# Designing a minibinder for an ArsR family regulator

The target is an ArsR family transcriptional regulator from Anaerofustis, possibly a single domain of it.

Target sequence: MKITEETRLESYRKLNSQYIRTLIIEVLKTGNYTAREIASILYTKHQILSPERQAVQPRLTELCDKGKIKEIGKRYDTLTHRNVTIYELKEEEEK

Starting binder: HIFKLIDELMELFSEVKAVITGKQPDPREVKRRIKDYIEEAKAELEEAEHHHHDEEDEEILKELLVMARFFLAAIERELN

Backbone model:
């Protein structure tokens, strides 16, 4: 019984992860952003339930690992007083 | 029945992707199915909020609704 529920929850998590990755790609088509900026954009559009960077950070890591996006530099974040990573949609061509 | 709703949304996601890539099915049919899904999920969420056994189900239902509304907006762009 509980094993069956865990399998269904795994399917849900995969669906939600795929959904958020799709959203991130769409946002990055319009510009280069930090994790917090992406989360804020998506939250303001009512496409995710939290504006915190953690809402998208795991998906950004996955997209980087998949070669779909890349880290292109850092930007000073006045909110955290730290330099934070900027993400860019990766070119389709592989060289 | 939250697991049925999860399975249905996964199917709708595939159909939305098919419409967007220029494959069938009919975008109007997909739109109607998404609207029906949203109403079903809202009814399940309302029941869960009043008398249900799991707060995790309530959270999942809210996220299913967010995804379904996104699918609806995507289909509406294809129709307009």

Every structure and every effect on binding described here is computed, not measured.

## The helical face around the target's Tyr12 and Leu15

The starting binder is the first template. In its helix 3, Ile60 rests against the target's Tyr12, and Met67 against Leu15 and Tyr19. Is a colleague right to expect weaker binding from p.Ile60Pro + p.Met67Tyr?

Prediction: Yes, it is weaker, and the variant cannot be placed reliably. Proline may disrupt the helix, or tyrosine may crowd the site.

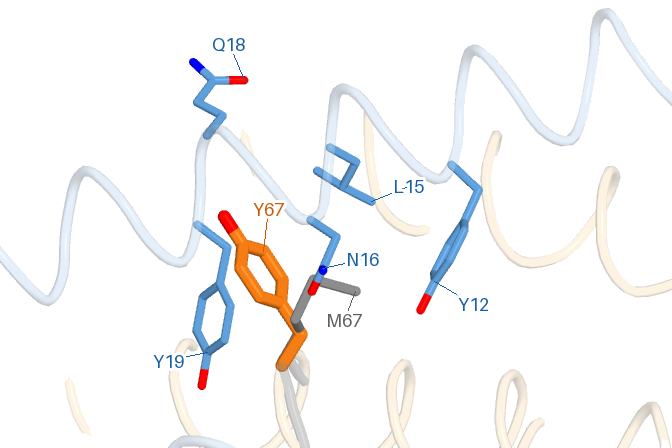
Substitution p.Met67Tyr, overlaid on the template's pose near target Tyr12, Leu15 and Tyr19, with the old side chain gray, the new one orange and target residues blue. Dashes in these pictures mark polar contacts in a single prediction; the discussion ignores those that don't recur across predictions.

Binder Ile6, in helix 1, also touches the target's Tyr12. Is p.Ile6Val expected to increase affinity?

Prediction: No; little change is expected, though the pose is uncertain. The lost methyl group may matter little. The template stays.

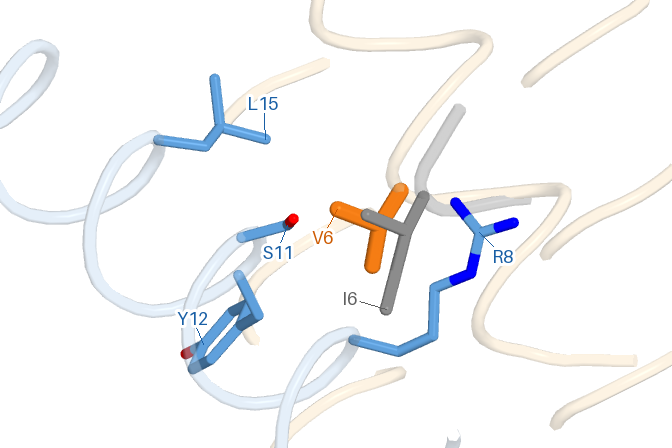
Substitution p.Ile6Val near target Arg8, Ser11, Tyr12 and Leu15.

Binder Leu9, in helix 1, meets the target's Leu15, while Phe70, in helix 3, lies against Tyr19, Leu23 and Gln47. Does p.Leu9Val + p.Phe70Tyr improve or worsen predicted binding?

Prediction: It improves it, and both substitutions enter the template. Val9 only grazes Leu15, Tyr70 keeps the old ring's partners, and binder Phe3 gains contact with the target's Leu9. The added hydroxyl may suit a partly polar site, but either substitution could be responsible.

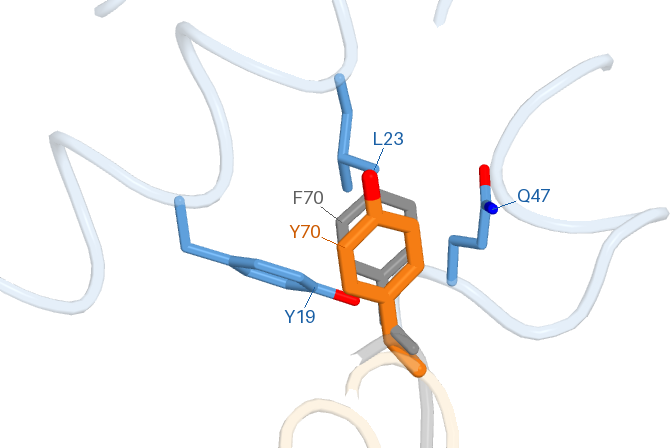
Substitution p.Phe70Tyr near target Tyr19, Leu23 and Gln47.

## The target's Arg8 and Leu49

Binder Asp7, in helix 1, lies against the target's Arg8 and forms a salt bridge with it. Would you agree that p.Asp7Asn should bind more poorly than the template?

Prediction: Yes, binding weakens, and no dependable pose emerges. Asparagine has much the same shape but no charge, which suggests that the charge matters.

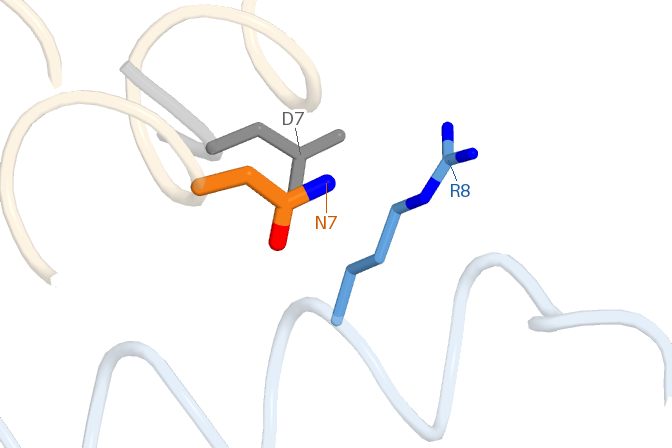
Substitution p.Asp7Asn near target Arg8.

Is p.Asp7Met, which replaces that same partner of Arg8 with a flexible, nonpolar chain, expected to raise affinity?

Prediction: No; a large decrease is expected, with the binder's placement unresolved. Methionine lacks both the charge and asparagine's good hydrogen-bonding groups, which may explain the greater loss. Asp7 stays.

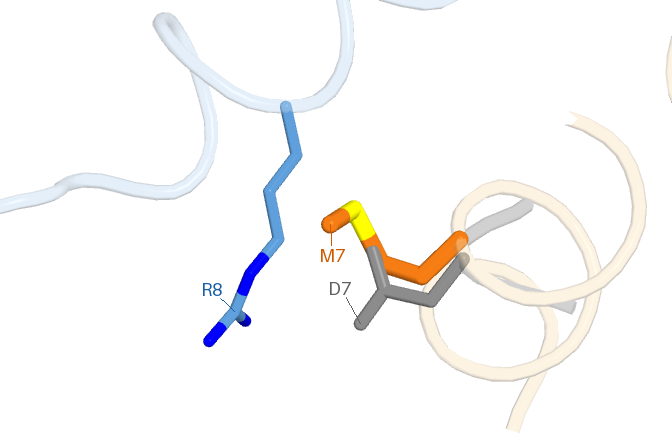
Substitution p.Asp7Met near target Arg8.

Binder Glu59, in helix 3, just brushes Leu49 in a target loop. Can you tell whether p.Glu59Thr helps or harms modelled binding?

Prediction: It helps, and Thr59 joins the template. Threonine touches Leu49 just as lightly, so the contacts do not explain the gain.

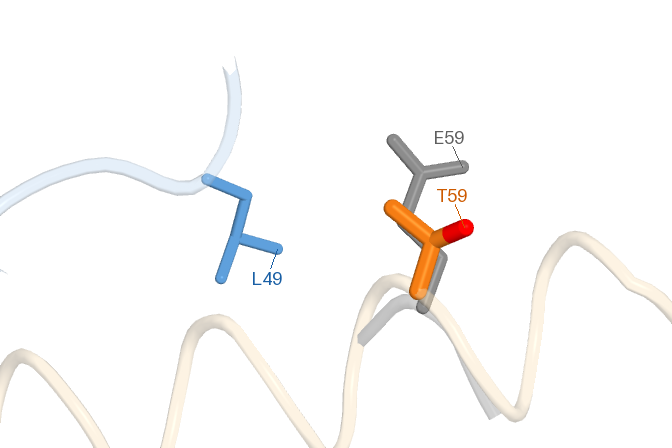
Substitution p.Glu59Thr near target Leu49.

In binder helix 3, Ile60 leans on the target's Tyr12, while Glu63 hydrogen-bonds to that tyrosine and touches Leu49. A colleague expects p.Ile60Arg + p.Glu63Asp to bind more poorly; do you?

Prediction: Your colleague's view holds: binding is far weaker and the pose unreliable. Arginine puts a positive charge near the target's Arg13, and the shorter aspartate may not reach Tyr12. Their effects cannot be separated.

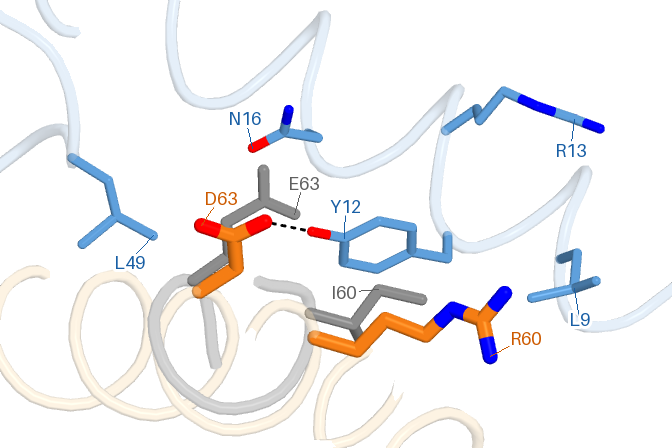
Substitutions p.Ile60Arg + p.Glu63Asp near target Tyr12, Arg13 and Leu49.

Binder Phe3, early in helix 1, sits against the target's Glu5, Arg8 and Leu9. Arg28, in binder helix 2, has no lasting target contact. Is p.Phe3Tyr + p.Arg28His expected to increase affinity?

Prediction: No; it stays about level, and neither substitution is kept. Tyr3 retains only Arg8, and His28 makes no steady contact either. An aromatic ring against the arginine may be what counts.

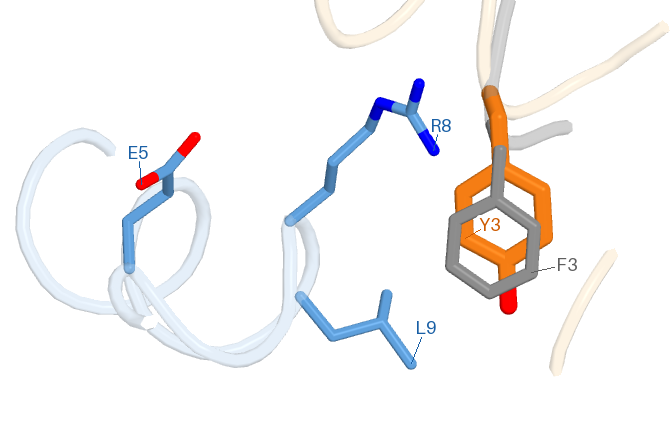
Substitution p.Phe3Tyr near target Glu5, Arg8 and Leu9.

## From the target's first helix to Tyr19

Binder Phe13, in helix 1, contacts the target's Leu15 and Gln18. Does p.Phe13Asn strengthen or weaken predicted binding?

Prediction: It strengthens it, and Asn13 is carried forward. Asparagine keeps Leu15 and gives up Gln18. A small polar group may suit this edge better, although the contacts alone do not account for the gain.

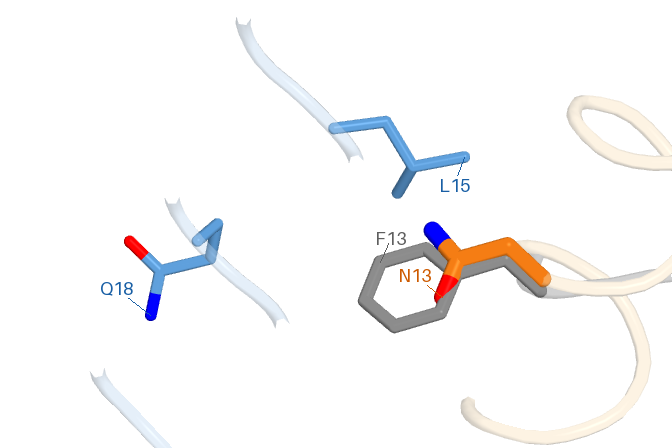
Substitution p.Phe13Asn near target Leu15 and Gln18.

In binder helix 3, Lys62 touches the target's Leu49. Tyr70 covers Tyr19 and Leu23 and, in this template, hydrogen-bonds to Glu26. Is it fair to expect poorer binding from p.Lys62Ile + p.Tyr70Gly?

Prediction: Yes, much poorer. Ile62 still meets Leu49, but Gly70 scarcely reaches Tyr19, and binder Glu63 loses Leu49. Removing the ring is the likelier cause, though it is not tested alone.

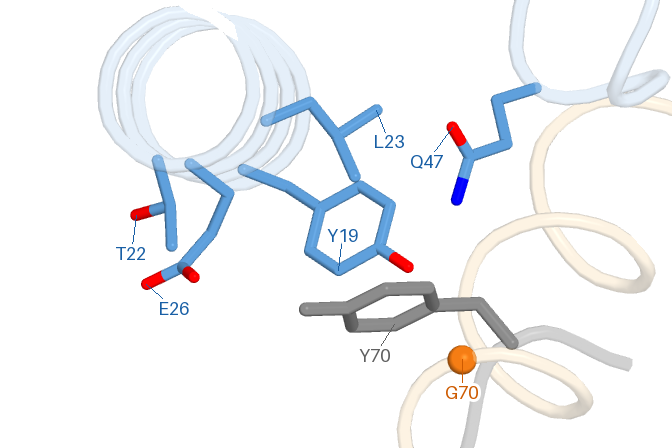
Substitution p.Tyr70Gly near target Tyr19, Leu23 and Glu26.

Binder Met10, in helix 1, nestles against the target's Ser11 and Leu15. Should p.Met10Leu be expected to increase affinity?

Prediction: No; binding is comparable, and Met10 stays. Leucine keeps the same partners, and binder Phe3 gains a backbone hydrogen bond to Arg8. Either medium-sized hydrophobic chain seems to serve.

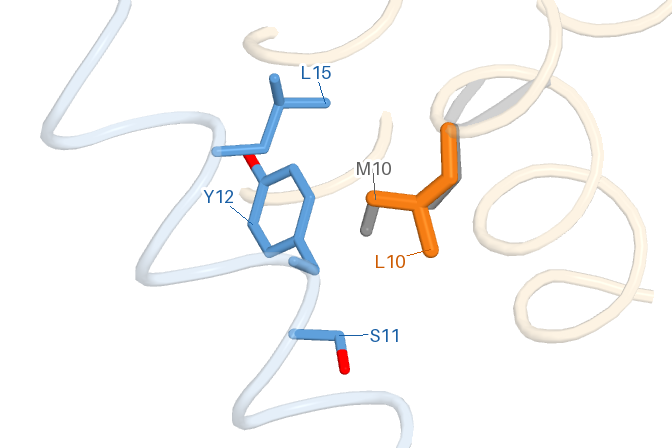
Substitution p.Met10Leu near target Ser11, Tyr12 and Leu15.

Binder Phe3 now rests on the target's Glu5 and Arg8. Does p.Phe3Leu improve or worsen modelled binding?

Prediction: It worsens it, although leucine touches the same residues. A flat ring may lie better along arginine, consistent with the tolerance of tyrosine here.

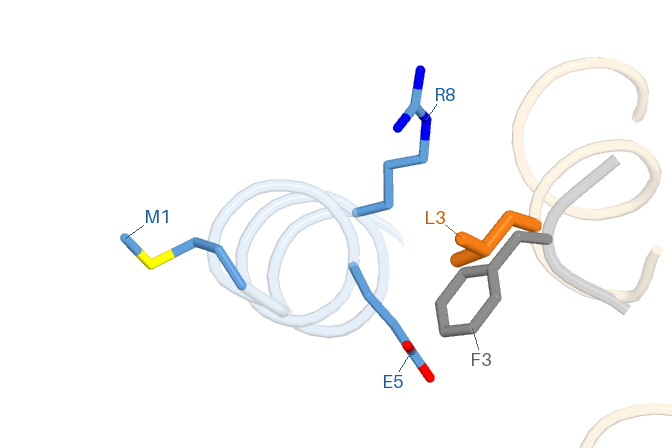
Substitution p.Phe3Leu near target Met1, Glu5 and Arg8.

The variant p.Phe3Ile offers Glu5 and Arg8 a differently branched chain in place of that ring. Would you side with a colleague who predicts weaker binding?

Prediction: Your colleague is right. Isoleucine also keeps both partners, so hydrophobic contact alone appears insufficient. The template retains Phe3.

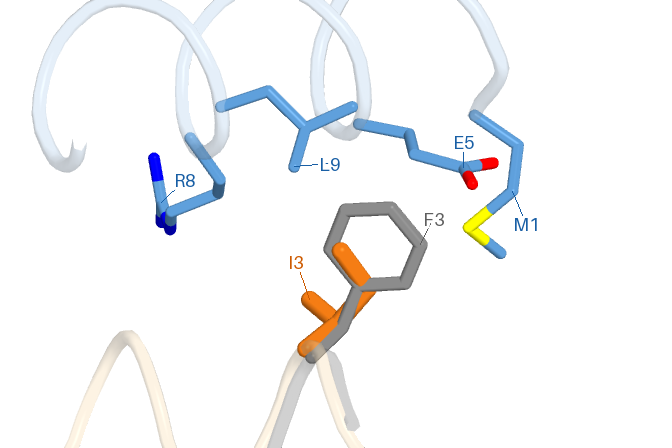
Substitution p.Phe3Ile near target Glu5, Arg8 and Leu9.

## The target-facing side of binder helix 3

Binder Val66 sits against Gln47 in the target's loop. Is p.Val66Gly expected to raise affinity?

Prediction: No; a decrease is expected. Gly66 makes a backbone hydrogen bond to the target's Tyr19, and binder Tyr70 settles against Glu26, but the Gln47 contact goes. That loss, or glycine's tendency to loosen helices, probably outweighs the gains.

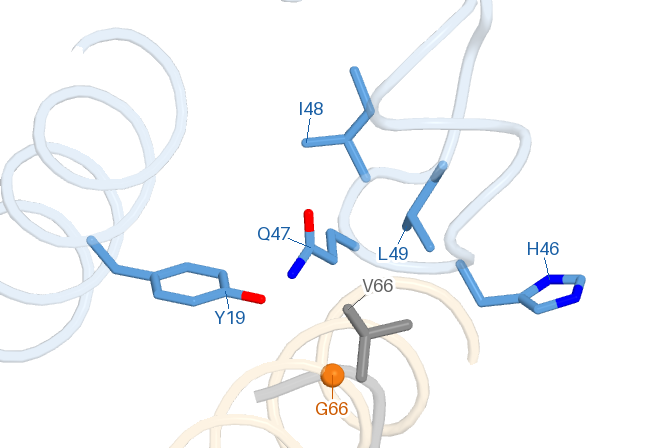
Substitution p.Val66Gly near target Tyr19, Gln47 and Leu49.

Binder Leu64 presses on the target's Tyr12. Can you tell which way p.Leu64Arg moves predicted binding?

Prediction: It worsens it greatly, leaving no trustworthy pose. A positive charge probably fits badly in this nonpolar contact close to the target's Arg13.

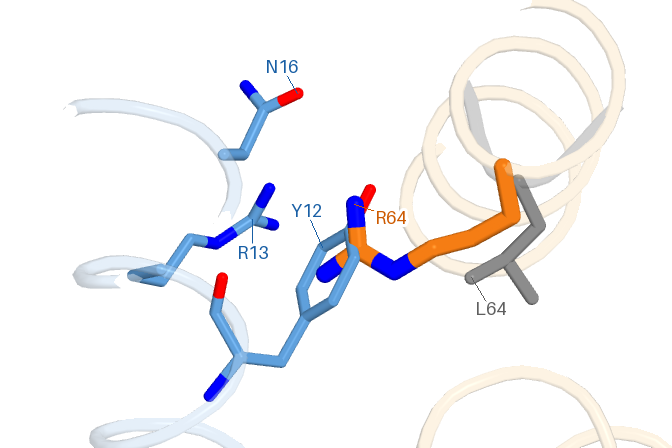
Substitution p.Leu64Arg, overlaid on the template's pose near target Tyr12, Arg13 and Asn16.

Binder Glu56 forms a salt bridge with the target's Arg13, and Met67 now lies among Tyr12, Leu15, Asn16 and Tyr19. Do you share a colleague's expectation that p.Glu56Ile + p.Met67Asn binds more poorly?

Prediction: Yes, binding is far weaker and the placement doubtful. The variant removes both a charge pair and a long hydrophobic chain at the center of the interface; either loss could be costly.

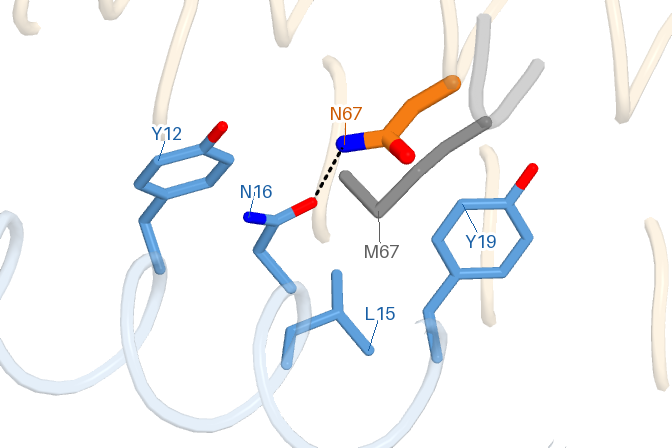
Substitution p.Met67Asn near target Tyr12, Leu15, Asn16 and Tyr19.

Binder Ile6, in helix 1, touches the target's Tyr12, while Tyr70 meets Tyr19 and Leu23 and hydrogen-bonds to Glu26. Is p.Ile6Ala + p.Tyr70Leu expected to increase affinity?

Prediction: No; a large decrease is expected. Ala6 only skims the target's Leu9 and Tyr12, and Leu70 trades the tyrosine's partners for Gln47. This again suggests that position 70 needs a ring, though alanine may share the blame.

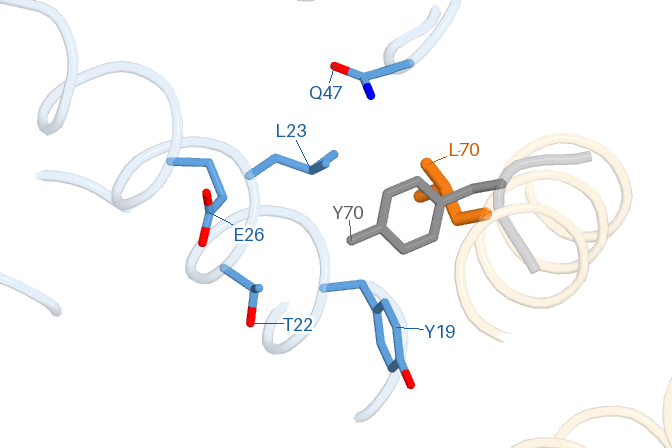
Substitution p.Tyr70Leu near target Tyr19, Leu23, Glu26 and Gln47.

Binder Leu64 contacts the target's Tyr12, whereas Phe71, farther along the helix, has no consistent partner on the target. Does p.Leu64Met + p.Phe71Trp improve or worsen predicted binding?

Prediction: It improves it, and both substitutions are kept. Met64 stays on Tyr12, and Trp71 reaches Leu15. In binder helix 1, Val9 takes over from Ile6 against Tyr12, and Phe3 gains a backbone hydrogen bond to Arg8. The larger ring plausibly extends the hydrophobic contact, but neither substitution is tested alone.

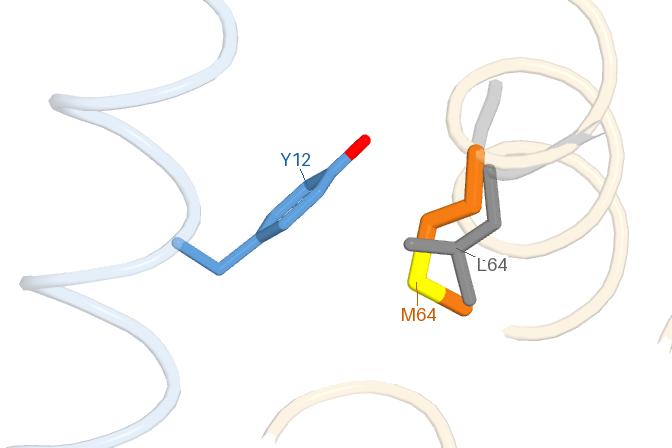
Substitution p.Leu64Met near target Tyr12.

## What this target wants from a binder

The best design overall carries p.Leu9Val + p.Phe13Asn + p.Glu59Thr + p.Leu64Met + p.Phe70Tyr + p.Phe71Trp. It is predicted to bind far better than the starting binder, with a confidently modelled interface.

Final binder: HIFKLIDEVMELNSEVKAVITGKQPDPREVKRRIKDYIEEAKAELEEAEHHHHDEEDETILKEMLVMARYWLAAIERELN

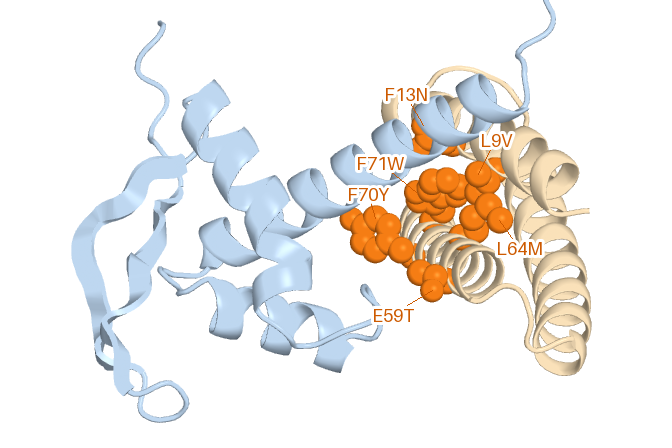
The final complex, with the target pale blue, the binder pale orange and side chains that differ from the start as orange spheres.

The predictions favor a hydrophobic core over the target's Tyr12, Leu15 and Tyr19, supplied by binder Val9, Met10, Ile60, Met64, Met67 and Trp71. Leucine serves about equally at position 10. They favor aromatic rings at position 3, against the target's Arg8, and at position 70, against Tyr19 and Leu23, with Val66 covering Gln47.

Around that core, they favor acidic partners for the target's arginines: Asp7 for Arg8, and Glu56 and Glu63 for Arg13, with Glu63 also hydrogen-bonding to Tyr12. At the edges, the smaller, polar Asn13 and Thr59 are preferred in the binder, for reasons that remain unclear.

The predictions disfavor removing the charge at binder position 7, leucine or isoleucine at 3, arginine at 64 and glycine at 66. Judging only from paired substitutions, they also caution against proline or arginine at 60, tyrosine or asparagine at 67, replacing Glu56 or Glu63, and giving up the ring at 70.